Fitting a minibinder to an acetyltransferase

The surface this binder covers combines exposed aromatic side chains with acidic patches, spread over strands, loops and a helix. It belongs to the [ribosomal protein bS18]-alanine N-acetyltransferase of Erysipelotrichales. Every structure and outcome here is a computer model's prediction, not a lab measurement.

Target sequence: MLIRKMELEDIDAVVAMEHELFTSPWSKEDLVYEITKNTFSTILVLEIEKEIVGYIGMWNLGDQTQITTLGVAKKHQGHGYSKVLMNKCIEISSYLGYDNINLEVRVSNQRAINLYQSCGFKIVAVRKDYYQDTHEDAYLMIREMEEKSCH

Starting binder, 66 residues in three helices: MEINTEKIEKMFEKMTDEELDQLLEELLELYSYEAPKRKNPGLVYIIKKYIEFLREYIRKRRAQNN

Predicted structure:
């Protein structure tokens, strides 16, 4: 089991998983931009026996991490790989000394909400009519990092 | 969702004027890429907040250095 930064040769595998998993997947152009141009972005892949089984994208913004995408290939689901990737994101954000990790998720996506809650995320707001494809609301979820200083 | 201006300002204090200008350029480029797509309004909002804060910081710092 290896967690590493996504590289250009991983593009086709990740694009395929995005289309498998999401109704509004990131394009190949978006992923290329994220790994070659967006200096705030890190995308990590989970590699098992030279196969990419999952990925997590994040923006690290100096004080907070925003999770941008999280996917595990359908044939590899049910083995806790999403939680492995989430824990790595938490580890990085903690190492950087950030205040929180945050994300948006469809209110209908109970499986993802349960995962994030198991990782210490809490629903803190509803963003009305957030998703352009379905006009579905999003939950804003935040994981506060452990106490860093007293003020 | 808000930015931690105290923490971010401490980061800026350690940067040169050239590094601050480069950071602003990178934020503006990201904003230009993401805003027209209308896929990530929360992310666009927070980037805009960072841009606004950084611009004001640069303006104040250069006024103090004159």
């Amino acid at each position: 089991m290896l967690i590493r930064k996504m590289e250009l040769e991983d593009i086709d595998a990740v694009v395929a998983m995005e289309h498998e998993l999401f109704t509004s997947p990131w394009s190949k152009e978006d992923l290329v931009y994220e790994i070659t141009k967006n200096t705030f972005s890190t995308i990590l892949v989970l590699e098992i026996e030279k196969e990419i089984v999952g990925y997590i994208g994040m923006w690290n913004l100096g004080d907070q991490t925003q999770i941008t995408t999280l996917g595990v290939a359908k044939k590899h689901q049910g083995h806790g790989y999403s939680k492995v990737l989430m824990n790595k994101c938490i580890e990085i954000s903690s190492y950087l000394g950030y205040d929180n990790i945050n994300l948006e998720v469809r209110v209908s996506n109970q499986r993802a909400i349960n995962l994030y809650q198991s990782c210490g995320f809490k629903i803190v707001a509803v963003r009305k009519d957030y998703y352009q494809d379905t006009h579905e609301d999003a939950y804003l979820m935040i994981r506060e990092m452990e106490e860093k200083s007293c003020h | 969702m808000e930015i931690n201006t105290e923490k971010i300002e401490k980061m800026f204090e350690k940067m040169t004027d050239e590094e601050l200008d480069q950071l602003l350029e990178e934020l503006l480029e990201l904003y230009s890429y993401e805003a027209p797509k209308r896929k990530n309004p929360g992310l666009v909002y927070i980037i805009k907040k960072y841009i606004e804060f950084l611009r004001e910081y640069i303006r104040k710092r250069r006024a103090q250095n004159n």

Each variant is compared with the parent sequence, the best design so far. Swaps always refer to the binder.

Problem: Does combining N4R, R38S, N40L and P41F leave predicted binding unchanged?

Solution: No, it falls sharply. In the opening loop, R4 trades a hydrogen bond to target D99 for a salt bridge. Loop residues S38 and L40 lose faint contacts, while F41, starting helix 3, meets target Y130 as proline did. Binder K7 and L30 also lose packing, and no single swap can be blamed.

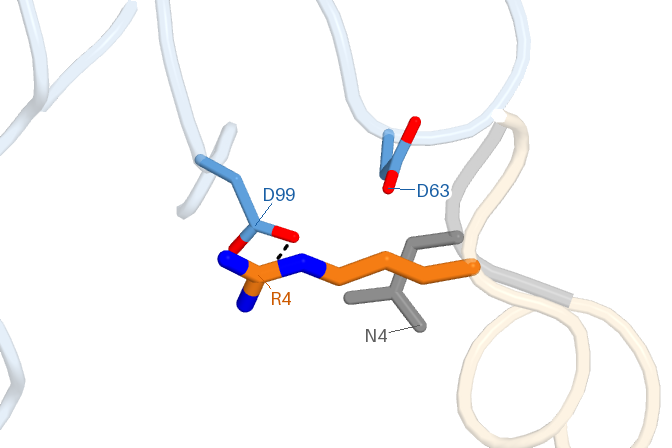
N4R beside target D63 and D99, with the old side chain gray, the new one orange and target residues blue. Each close-up shows one of several predicted models, with close polar atoms joined by dashes; the text follows the consensus of the predictions, so the two can differ.

Problem: What is the expected effect of E34D with I47L?

Solution: They are expected to diminish binding. Both still touch target W59, from helices 2 and 3 respectively, and D34 keeps an acid near the target's own E34. Binder E26 stops packing against target T39, but the contacts offer no clear explanation.

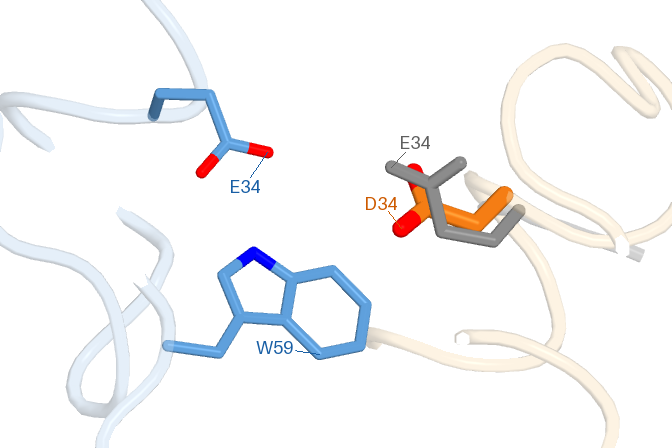
E34D with target E34 and W59.

Problem: Will the target be bound less tightly after I47M and Y50W?

Solution: Yes, much less tightly, the model predicts. Both sit in helix 3, where M47 still meets target W59. W50 keeps the hydrogen bond to target L61's backbone but, lacking tyrosine's hydroxyl, loses the one to D63. That loss or the changed shapes may be responsible.

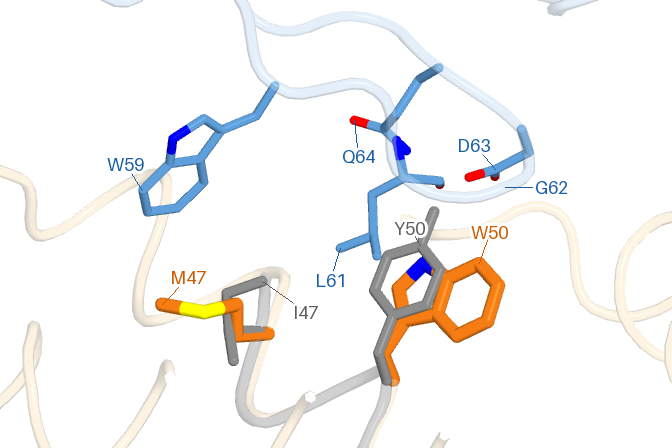
Y50W and I47M near target W59, L61 and D63.

Problem: Does L27F leave binding unchanged?

Solution: No, predicted binding goes up, and this becomes the parent sequence. Both side chains rest against target F40 from helix 2, but a ring plausibly offers that aromatic a broader surface. Binder Y50 meanwhile exchanges its bond to target L61's backbone for packing against D63.

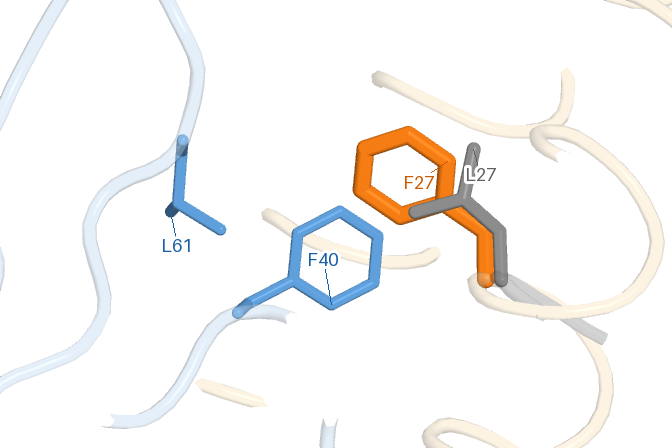
L27F with target F40 and L61.

Problem: What should we expect from E34S, L43V, I46T and I47M together?

Solution: A large drop in predicted binding. In helix 3, V43 and M47 still meet target W59, and T46 gains a hydrogen bond to target Q66. S34 removes a charge repulsion but hardly reaches W59. Poorer coverage of that ring could matter, though the swaps cannot be separated.

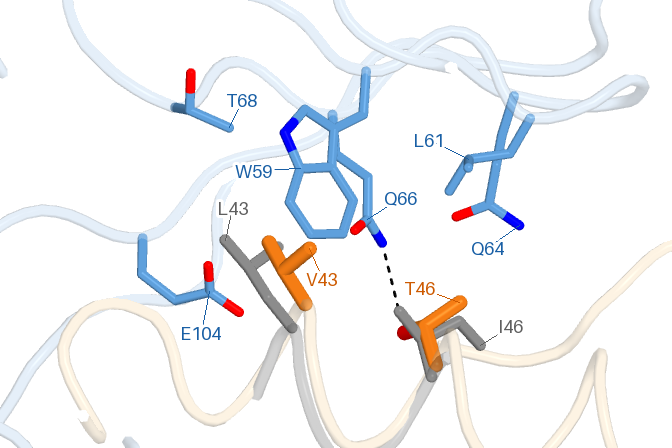
L43V and I46T near target W59, Q64 and Q66.

Problem: Will I47F loosen the hold on the target?

Solution: Yes, the predicted hold is far weaker. Isoleucine packs against target W59, whereas phenylalanine also reaches F40 and L61. Extra contacts need not mean a better fit, and the rigid ring may crowd this hydrophobic patch.

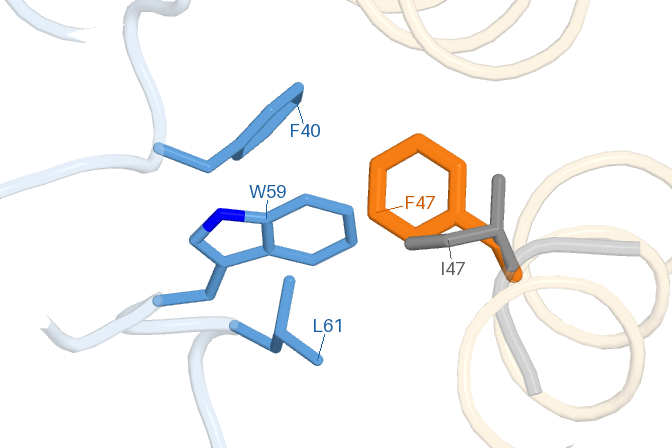
I47F among target F40, W59 and L61.

Problem: Is binding unaffected by I8T?

Solution: No, computed binding drops steeply. From helix 1, isoleucine lies against target G62 and D63, while threonine only grazes D63. Binder M11 picks up G62, but the smaller, more polar side chain probably covers this loop poorly.

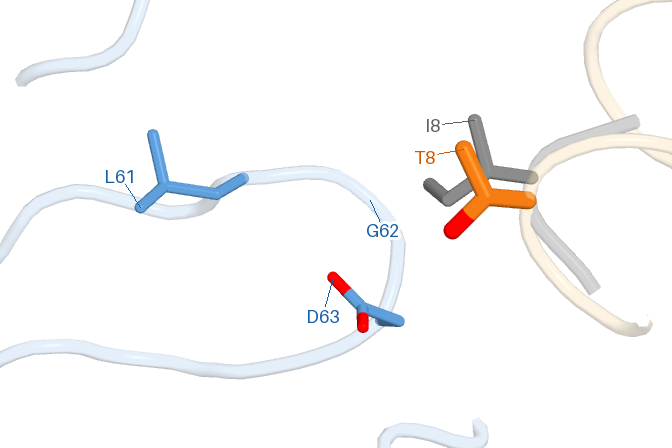
I8T beside target L61, G62 and D63.

Problem: What effect is L43A expected to have?

Solution: Essentially none, so the parent sequence stays. Alanine gives up leucine's contact with target Q66 but still touches W59, and binder I47 now meets target L61. Bulk appears optional at this spot in helix 3.

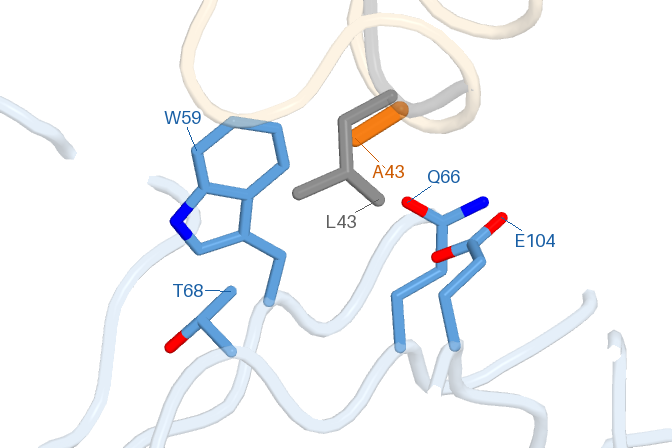
L43A near target W59, Q66 and T68.

Problem: Will the target be bound less tightly after Y33W and I46S?

Solution: No, about equally tightly in the prediction, and neither is kept. In helix 2, W33 loses tyrosine's hydrogen bond to target D30 but still packs against the target's Y33 and adds E29. S46 hydrogen-bonds to target Q66, which isoleucine scarcely reached.

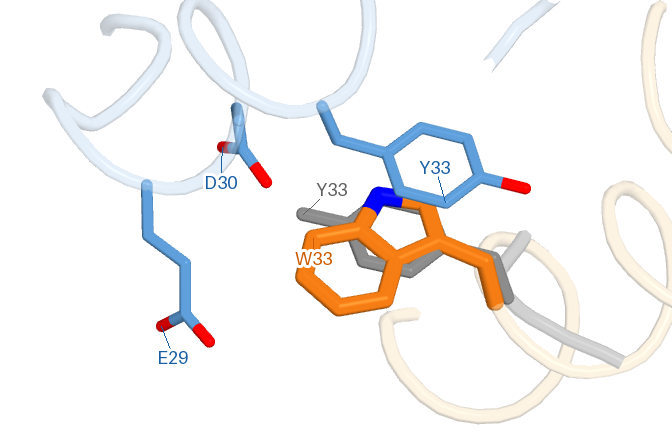
Y33W with target E29, D30 and Y33.

Problem: Does E26N leave binding unchanged?

Solution: Yes, predicted binding is about the same, and the parent sequence stands. Asparagine in helix 2 preserves glutamate's hydrogen bond to target T39 and its packing against T39 and F40, so the charge seems dispensable.

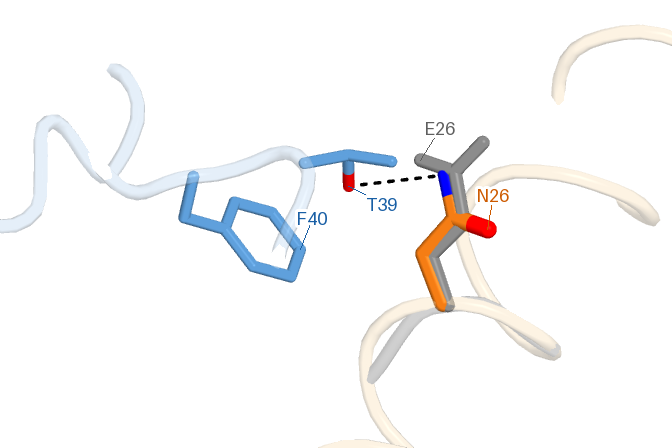
E26N with target T39 and F40.

Problem: How is K7F expected to affect binding?

Solution: It should diminish binding greatly. Lysine in helix 1 forms a salt bridge with target D99 and a hydrogen bond to G97's backbone. Phenylalanine packs against target G62 and D63 but can make neither bond, probably a poor trade beside an acidic loop.

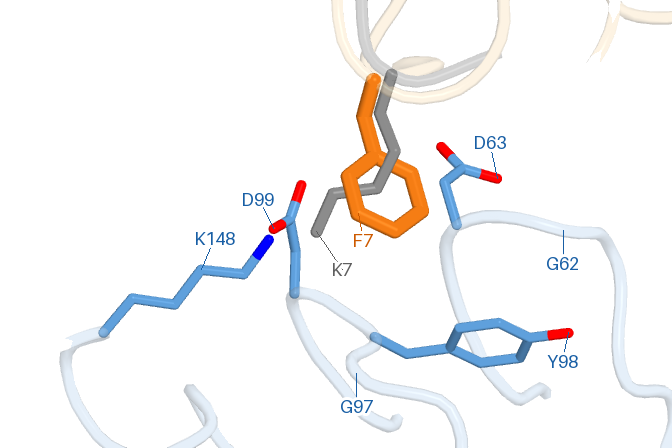
K7F near target D63, G97 and D99.

Problem: Will binding be weaker after Y33I?

Solution: Yes, it is predicted to weaken. Isoleucine still touches the target's Y33 but cannot hydrogen-bond to D30, and binder L30 loses target N38. The tolerated tryptophan variant also lacked that bond, so the missing aromatic ring is the likelier cause.

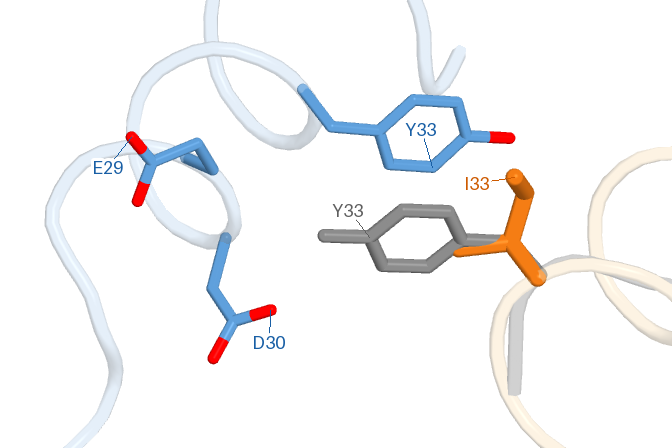
Y33I with target E29, D30 and Y33.

Problem: Do I8L, E26N, E29D and E34W together leave binding unchanged?

Solution: No, modelled binding rises, and all four enter the parent sequence. L8 and N26 keep their predecessors' contacts, while D29 in helix 2 gains a backbone hydrogen bond to target Y33. W34 replaces an acid that faced target E34 with a ring that hydrogen-bonds to it and packs against W26, D30 and W59. This looks like the main gain, but it is never tested alone.

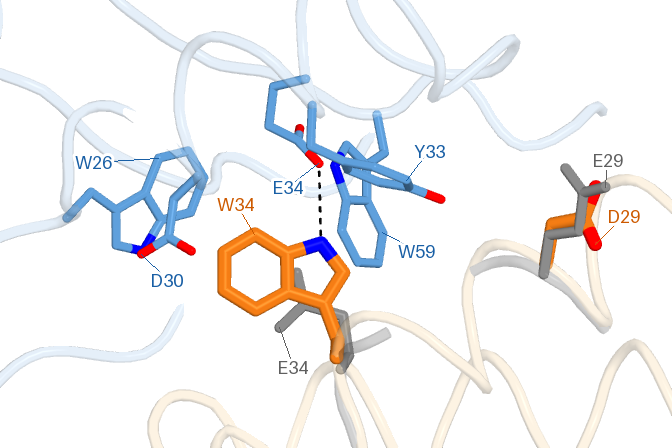
E34W and E29D near target W26, Y33, E34 and W59.

Problem: What is the expected effect of L8K with I47V?

Solution: Binding is expected to decline. K8 gains a hydrogen bond to target L61's backbone but loses leucine's packing against G62. V47 still meets target W59 with a smaller side chain. Either swap could thin the hydrophobic contact.

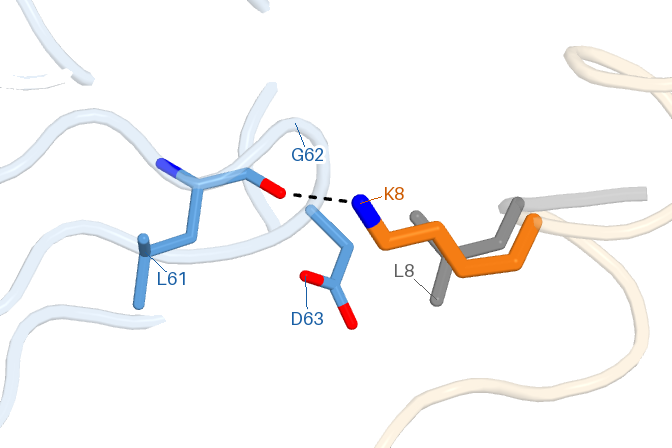
L8K beside target L61, G62 and D63.

Problem: Will the target be held less tightly after K7H?

Solution: No, the predicted hold is similar, and lysine stays. Histidine replaces the salt bridge to target D99 with a hydrogen bond, and bonds to the backbone of G62 instead of G97. Together with K7F, this suggests that polar bonding matters more here than a full charge.

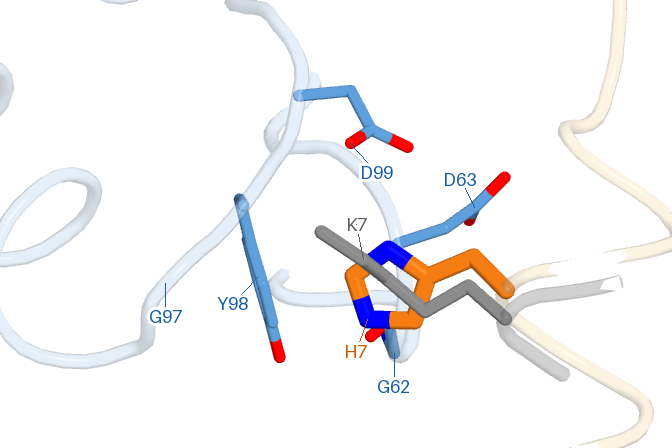
K7H near target G62, D63 and D99.

Problem: Does pairing N40L with L43A leave binding unchanged?

Solution: No, predicted binding improves, and both are carried forward. Loop residue N40 only brushed target W26 and Y130, whereas L40 packs against W59 and T68. A43 keeps W59 but releases Q66 and T68. L43A was neutral in an earlier parent, and L40 found no steady contact in the variant retaining L43, so alanine may make room for the new leucine.

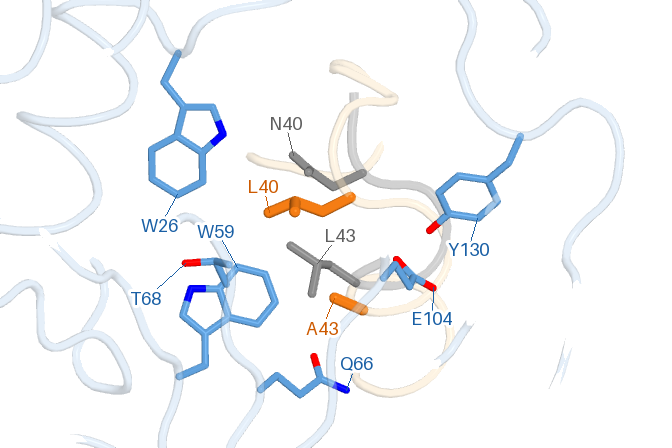
L43A and N40L near target W59, Q66 and T68.

Problem: What should E2R do to binding?

Solution: It is expected to have little effect, and is not kept. This opening-loop position hydrogen-bonds to target Q64 through its backbone either way, which probably explains why reversing the charge hardly registers.

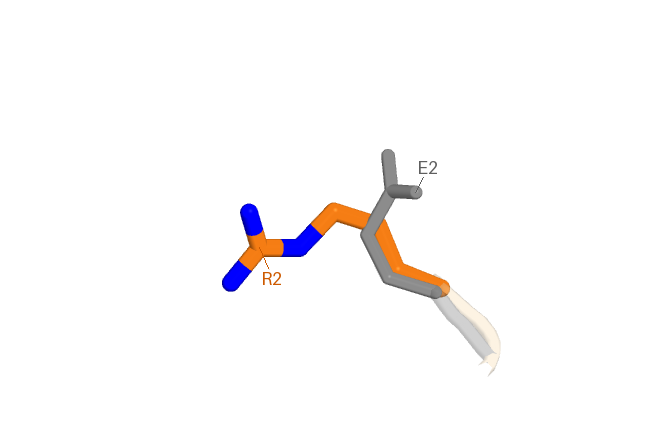
E2R, with no target residue close enough to be drawn.

The best design overall carries I8L, E26N, L27F, E29D, E34W, N40L and L43A. Its interface is confidently modelled, and it is predicted to bind far better than the start.

Final sequence: MEINTEKLEKMFEKMTDEELDQLLENFLDLYSYWAPKRKLPGAVYIIKKYIEFLREYIRKRRAQNN

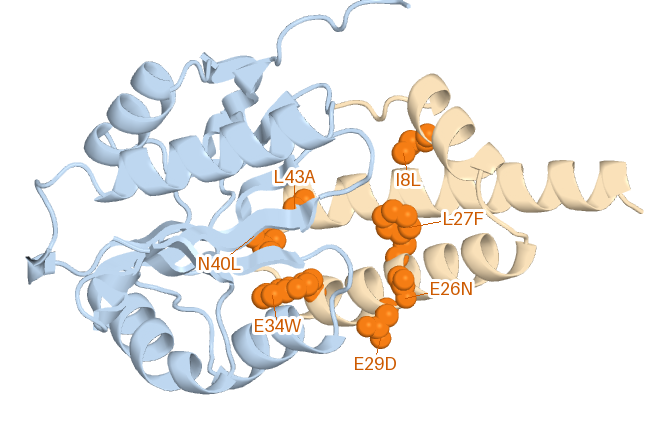
The final complex, target pale blue and binder pale orange, with side chains that differ from the start as orange spheres.

For this target, the predictions favor well-fitted cover for its exposed aromatics. That means phenylalanine at binder position 27 against target F40, and an aromatic at 33 against the target's Y33. Around target W59, the preferred combination is tryptophan at 34, leucine at 40 with a small residue at 43, and isoleucine at 47, though the first three have support only as parts of combined swaps. Every variant replacing I47 fares worse, with phenylalanine the only replacement tested alone.

Along the target's acidic loops, the predictions favor lysine or histidine at binder position 7 to bond with D99, isoleucine or leucine at 8 over G62 and D63, and, more tentatively, tyrosine at 50. Positions 2 and 26 tolerate the charge changes tried. The things to avoid are a nonpolar ring at 7, a small polar residue at 8, loss of the ring at 33, a bulky ring at 47 and, probably, an acid at 34 facing the target's own glutamate.